# A nanobody against Hypoxic response protein 1

The target is Hypoxic response protein 1 from Fundidesulfovibrio: MKVKDAMSKRIMFVGKDATAAQAMRIMAENNMRRLMVEVDKAGEIYGAVTVRDMIAKVIAPGLDPTAVRVADIMNVKLVAASPEDSLQDAAKVMEEKNVAGMPVFEGTKLVGVIAMWDILIALGVHGKAS

The starting nanobody, numbered sequentially: QVQLQESGGGLVQAGGSLRLSCAASERTIEDYSVGWFRQGPGKEREFAAAIGNVDDETYYADSVKGRFTISRDNDKNTVYLQMNSLKPDDTAVYYCAAVLFYSRGALRKADGYNYWGQGTQVTVSS

The predicted pose of the binder on its target:
């Protein structure tokens, strides 16, 4: 099975100028652990913010989530997958890079997101990796 | 957006060495994965080397492995391609390219990059 077979095509975004509090609310209300950020108006540069970013960069240091901007805590060095990657290779990258999920790019086009749960469901529902 | 300029090309005898530079402006090259591609006369553009932006993991085409070394100097906002033991088959226009994300498979492919330099000519005489 490949990344394209398990990825979600529903990509959740947050603005770079939104507060961490707003981003946390979007995550909670939509049961999302990762939000993508459109960095430039041309849609060529993306960032991401995760639950782990909220914990590590806002909550644990004791910062006020209403005073922290997404742009202040987002990651712009993105670990990503391609649609043609195997699920096993994607899982290996997630483990090696210590990420729970990745955007999926076809070339430079953002086409989806894949998380550890998506891999588990795809392999658990279909029985065996191909 | 990042702007890239290659330099360091030229004429060199077989067995010689060159160091290509990919200098960035407008943005910090440290944030980018960077690749080198080359296009020989009458050939398609092909992958030579890349360095990822997360852990500086490096990748090489089999044809250059052991002879070429890609490296990053963030203080000079530059990525280098050290080319040793050059062969006539290494003759090409060399392009650097950049992208803000890391994908193990996509860094070897030209369509995995958003930004491109203008190219620098390397000619290896026999």

All structures and binding outcomes here are computer predictions, not measurements.

## CDR2 and the middle of CDR3

Is the E57Y+Y102R+G112S mutant a better binder than our baseline, the starting nanobody? No, it is predicted to be poorer. In the baseline, binder Glu57 forms a salt bridge with target Lys97, while Tyr102 lies against target Val79 and Lys97 and hydrogen-bonds to the backbone of Leu78 and Ala80. Arginine there might be repelled by Lys97, but the mutant has no reliable pose to inspect.

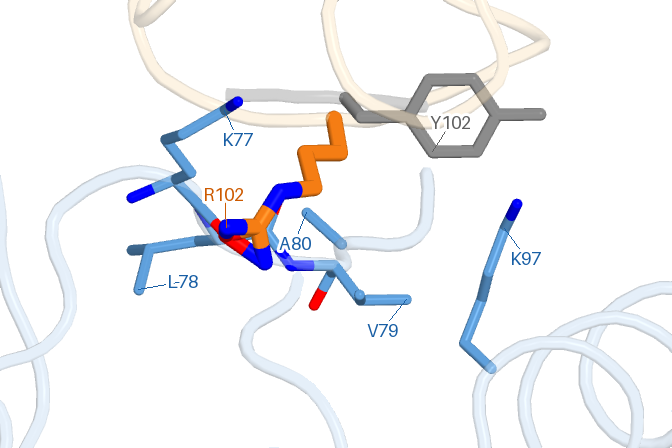
Y102R near target Leu78, Val79, Ala80 and Lys97, with the old side chain gray, the new one orange and target residues blue. Throughout, dashed lines are the polar contacts of just the one model drawn; a bond that most other predictions lack is treated as absent in the text.

If we make G105N+D111N, do you expect stronger or weaker binding? Stronger, by prediction, and this becomes the baseline. Where glycine had no lasting contact, binder Asn105 hydrogen-bonds to target Asp85, and neighboring Arg104 now meets target Val93. These gains may outweigh position 111's lost backbone hydrogen bond to target Thr108.

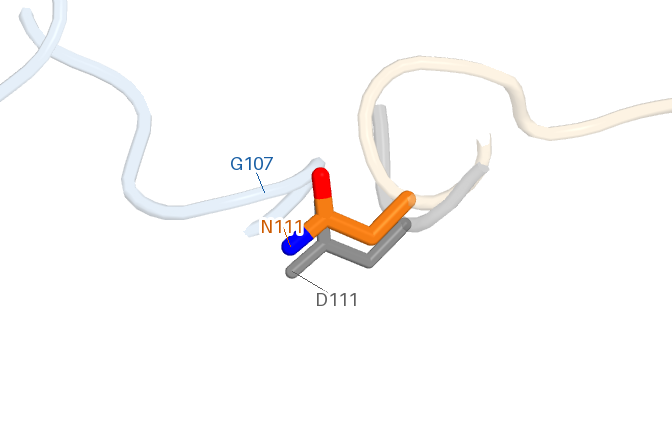
D111N beside target Gly107.

What is the verdict on N53Q+D55G+Y113Q? Severely detrimental to predicted binding. Binder Asn53 rested against target Lys77, Asp55 paired with target Lys97, and Tyr113 only grazed target Thr108. Glycine cannot keep that salt bridge, though with no dependable pose we cannot assign blame.

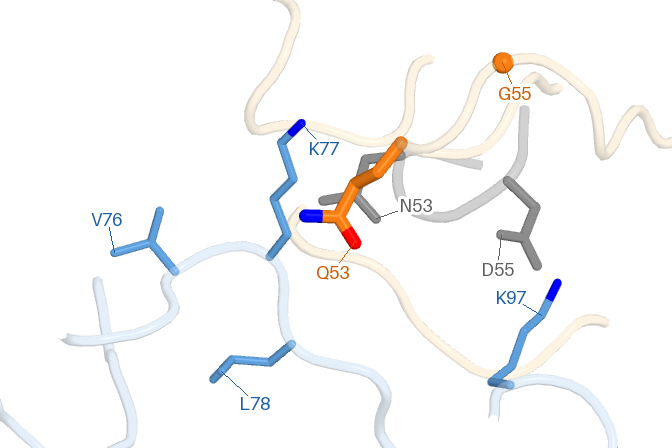
N53Q+D55G laid onto the baseline's pose, near target Val76, Lys77, Leu78 and Lys97.

Is E30S+Y102W a weaker or stronger partner for the target? Stronger, the prediction says, so we carry both edits forward. Binder Ser30 keeps glutamate's backbone hydrogen bond to target Lys77. Trp102 keeps tyrosine's contacts and also reaches target Val93, so its larger ring plausibly covers more nonpolar surface. Meanwhile, binder Ser103 slips off target Ala80, and Arg104 no longer crowds the like-charged target Lys97.

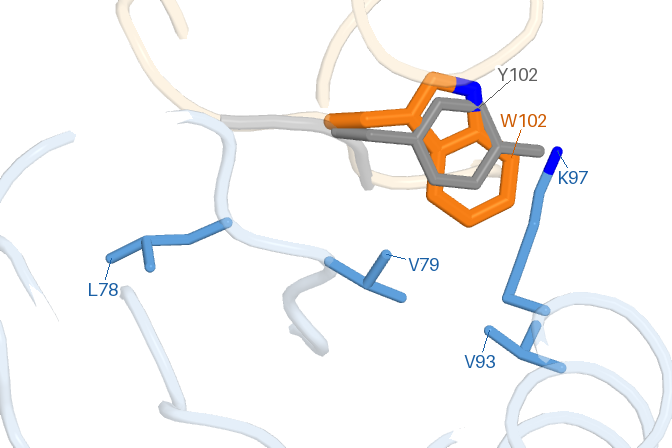
Y102W among target Leu78, Val79, Val93 and Lys97.

Suppose we can only afford mutants that improve binding: does N53W+W102Y+R104E qualify? It doesn't; predicted binding drops steeply, and no convincing pose emerges. Binder Arg104 had salt bridges to target Asp89 and Glu96, which would probably repel a glutamate. The mutant also gives up Trp102 and adds bulk beside target Lys77, so the causes are entangled.

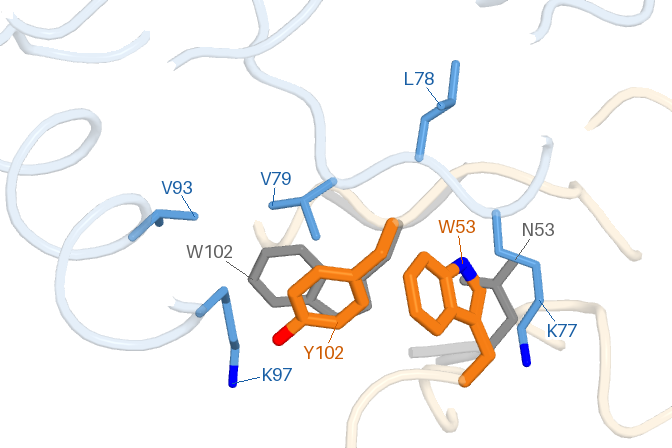
W102Y and N53W near target Lys77, Leu78, Val79, Val93 and Lys97.

## The flanks of CDR3

How does binding fare with L100A+Y113T? No real change is predicted, and the baseline stays. Binder Ala100 still touches target Ile45 but loses a backbone bond to Leu78, while Thr113 engages target Gly107 and Thr108. Binder Arg27 gains salt bridges to target Asp40 and Glu44, as Asn53 and Asn114 lose their contacts. Gains and losses seem to cancel.

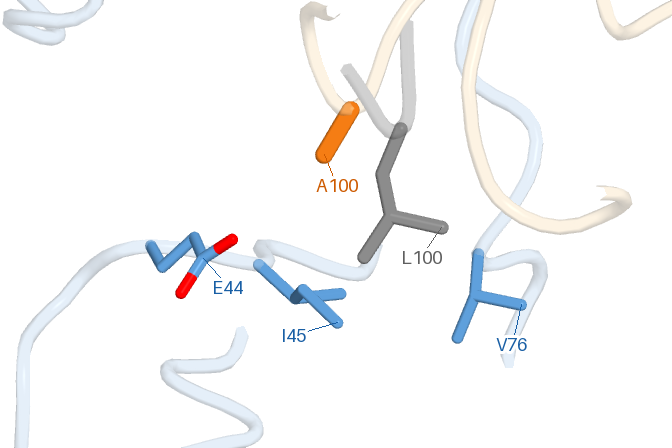
L100A near target Glu44, Ile45 and Val76.

Does D31R+S103L+N114T bind better than the baseline? No, it is predicted to be far poorer, with no trustworthy pose. Binder Asn114 had hydrogen-bonded to target Thr108, while Asp31 only brushed target Lys77, and Ser103 target Ala80 and Ser82. Arginine might repel that lysine, or leucine might lack room, but neither idea is tested alone.

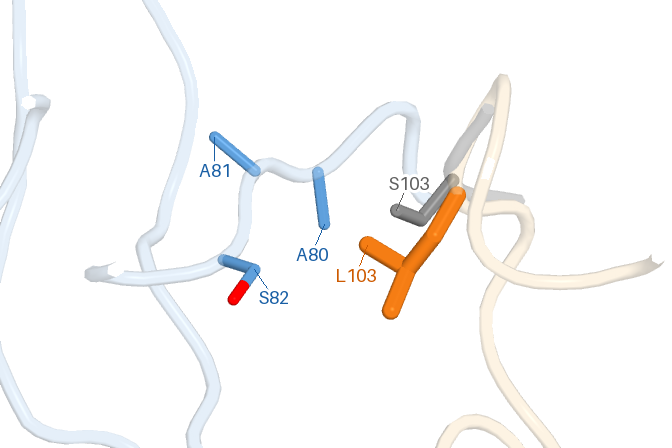
S103L near target Ala80, Ala81 and Ser82.

## Around target Lys97 and Phe105

With D55L alone, would you expect a stronger or weaker binder? Weaker, as computed. Binder Asp55 formed a salt bridge with target Lys97, which leucine hardly reaches. Leucine is similar in size but uncharged, so the lost charge pairing is the likely cause.

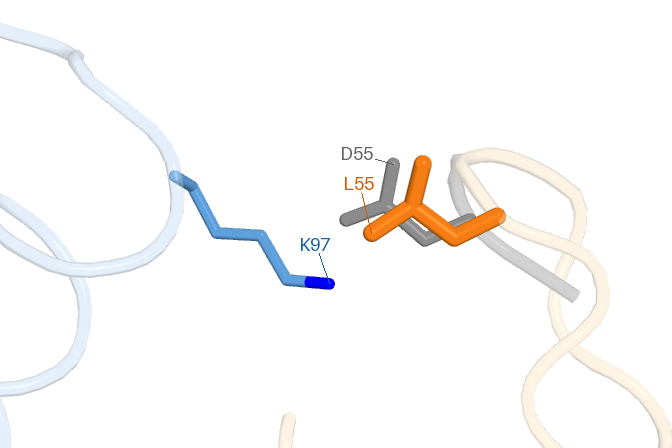
D55L beside target Lys97.

Your verdict on D55Y+G112Q? Highly detrimental, the prediction says. Binder Tyr55 lies against target Lys97 without a salt bridge, Gln112 presses on target Gly107, and Asn114 loses its hydrogen bond to target Thr108. Packing seems a poor substitute for charge at 55, though either edit could deepen the loss.

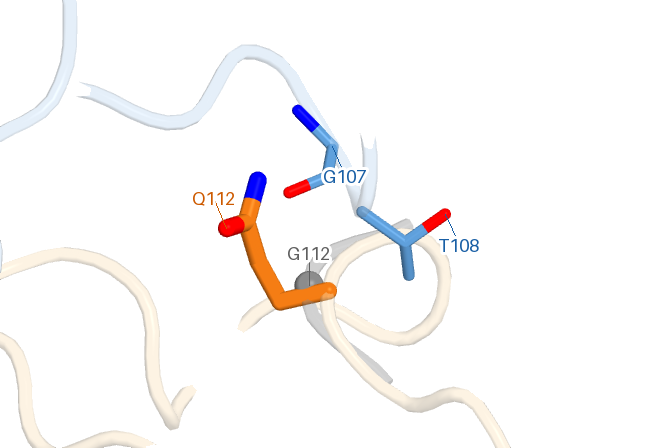
G112Q beside target Gly107 and Thr108.

Does A106L make a weaker or stronger partner? A stronger one, as modelled, and it becomes the baseline. Binder Ala106 merely grazed target Ser82, whereas leucine settles against both Ser82 and target Phe105. This lone edit earns the credit, probably because its longer nonpolar side chain reaches the aromatic ring.

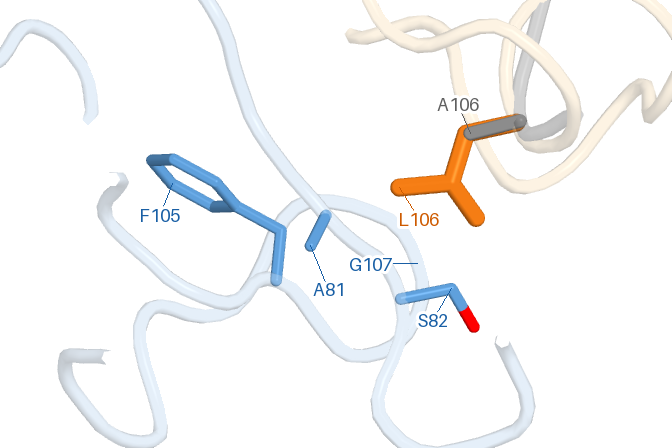
A106L near target Ala81, Ser82, Phe105 and Gly107.

## CDR1 and the surface from target Ile45 to Thr108

If only improved binders make the cut, does D31E+L100G+N114A? It does; predicted binding rises, and we keep all three edits. Binder residue 31 shifts its light touch from target Lys77 to Val76, Gly100 loosens leucine's contact with target Ile45, and Ala114 stays on target Thr108 without the hydrogen bond. Binder Tyr32 now meets Ile45, and Val54 replaces Asn53 against Lys77. Perhaps removing leucine makes room for Tyr32, but the contacts don't clearly explain the gain.

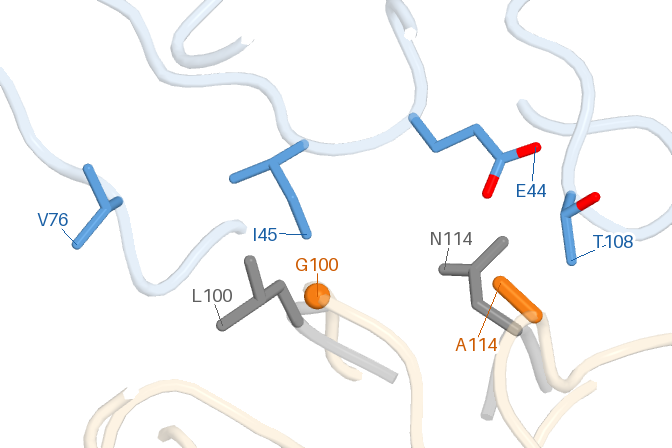
L100G+N114A near target Glu44, Ile45, Val76 and Thr108.

What is the binding verdict on R27I+F101G? Very unfavorable: much weaker predicted binding. Binder Phe101 nestled among target Leu78, Ala80 and Phe105, and glycine presumably leaves that hydrophobic patch uncovered. Ile27 also forfeits arginine's salt bridge to target Asp40, while binder Arg104 and Ala114 lose packing, so the ring may be only part of the story.

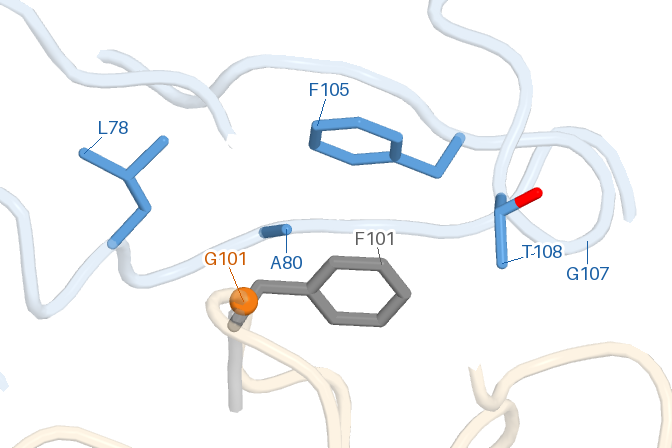
F101G near target Leu78, Ala80, Phe105, Gly107 and Thr108.

Is V54I+E57D+L106W a better binder than the baseline? No, they are predicted to be on par, so the baseline stands. Binder Ile54 still touches target Lys77 and Val79, and Asp57 preserves the salt bridge to target Lys97. Trp106 extends to target Glu106 and Gly107 and hydrogen-bonds to the backbone of target Phe105. More contact need not mean tighter binding.

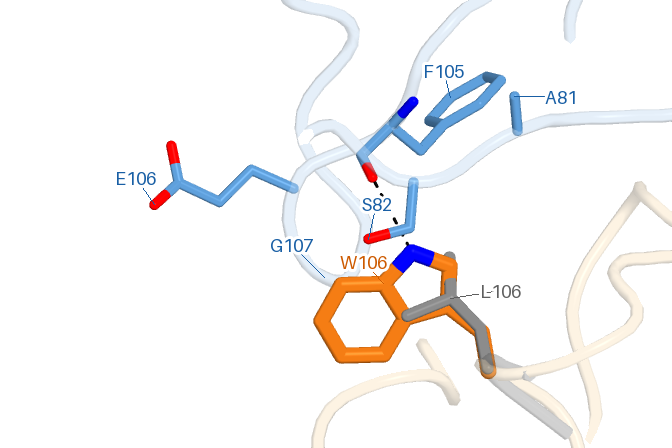
L106W near target Ala81, Ser82, Phe105, Glu106 and Gly107.

If we make V54A+G100S+R104N, is the result stronger or weaker? Much weaker, by prediction. Binder Ala54 largely loses valine's hold on target Lys77 and Val79, and Asn104 gives up arginine's salt bridge to target Glu96 and most of its contact with Val93. Ser100 gains packing against target Ile45 and a hydrogen bond to the Glu44 backbone, apparently too little to compensate.

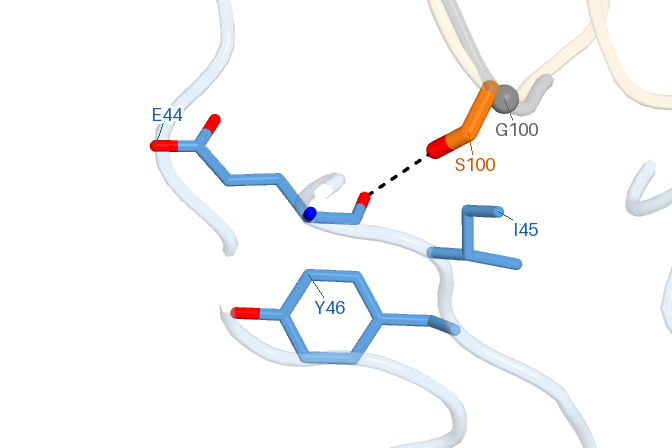
G100S near target Glu44, Ile45 and Tyr46.

And the verdict on F101T+G112Y? Detrimental to computed binding. Binder Thr101 keeps target Phe105 but loses Leu78 and Ala80. Tyr112 newly meets Phe105 and binder Ser103 meets Ala80, while Ala114 leaves target Thr108. Again, shrinking residue 101 accompanies a loss, suggesting that the patch needs a large nonpolar side chain.

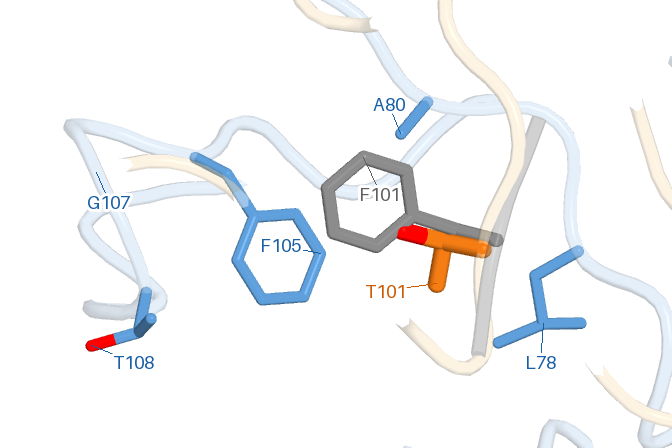
F101T near target Leu78, Ala80, Phe105, Gly107 and Thr108.

Is T28P+Y32F+G112S a weaker or stronger partner? Stronger, according to the prediction, and it becomes the baseline. Binder Pro28 makes no lasting contact, Phe32 lies on target Ile45 as tyrosine did, and Ser112 still only skims target Gly107 and Thr108. Binder Glu31 and Asn53 now settle against target Val76 and Lys77, respectively. Proline may stiffen CDR1, but the edited residues' own contacts don't explain the gain.

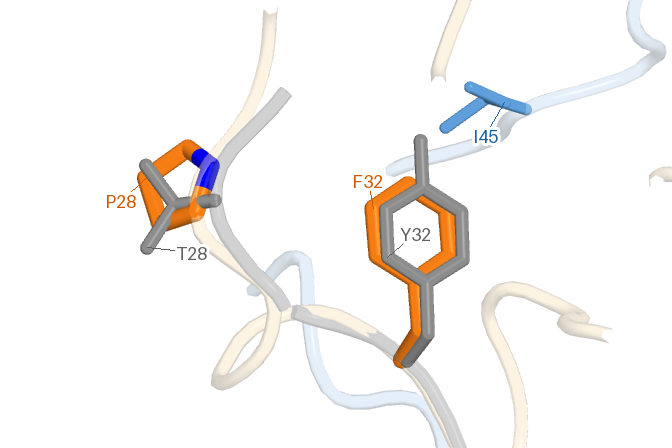
Y32F and T28P, with target Ile45.

## What the target asks of a binder

This last mutant is the best overall, predicted to bind far better than the start: QVQLQESGGGLVQAGGSLRLSCAASERPISEFSVGWFRQGPGKEREFAAAIGNVDDETYYADSVKGRFTISRDNDKNTVYLQMNSLKPDDTAVYYCAAVGFWSRNLLRKANSYAYWGQGTQVTVSS

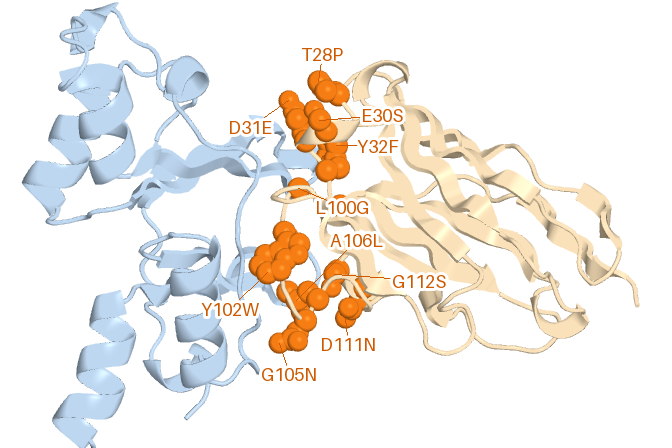
The final complex, with the target pale blue, the binder pale orange and side chains changed from the start as orange spheres.

The predictions favor an aromatic core in CDR3: Phe101 against target Leu78, Ala80 and Phe105, and Trp102 over target Val79, Val93 and Lys97, with its backbone bonded to Leu78 and Ala80. Leucine suits binder position 106 beside target Ser82, and Val54 and Phe32 cover target Val79 and Ile45, respectively.

Around that core, they favor complementary polar groups: acidic binder residues at 55 and 57 for target Lys97, Arg104 for target Asp89 and Glu96, and Asn105 for target Asp85 and Asp89.

They argue against removing the charge at binder position 55, the only loss traced to a single edit. On evidence from combined edits, also avoid shrinking Phe101, replacing Arg104 with an acidic or short neutral residue, or putting a bulky side chain at 112.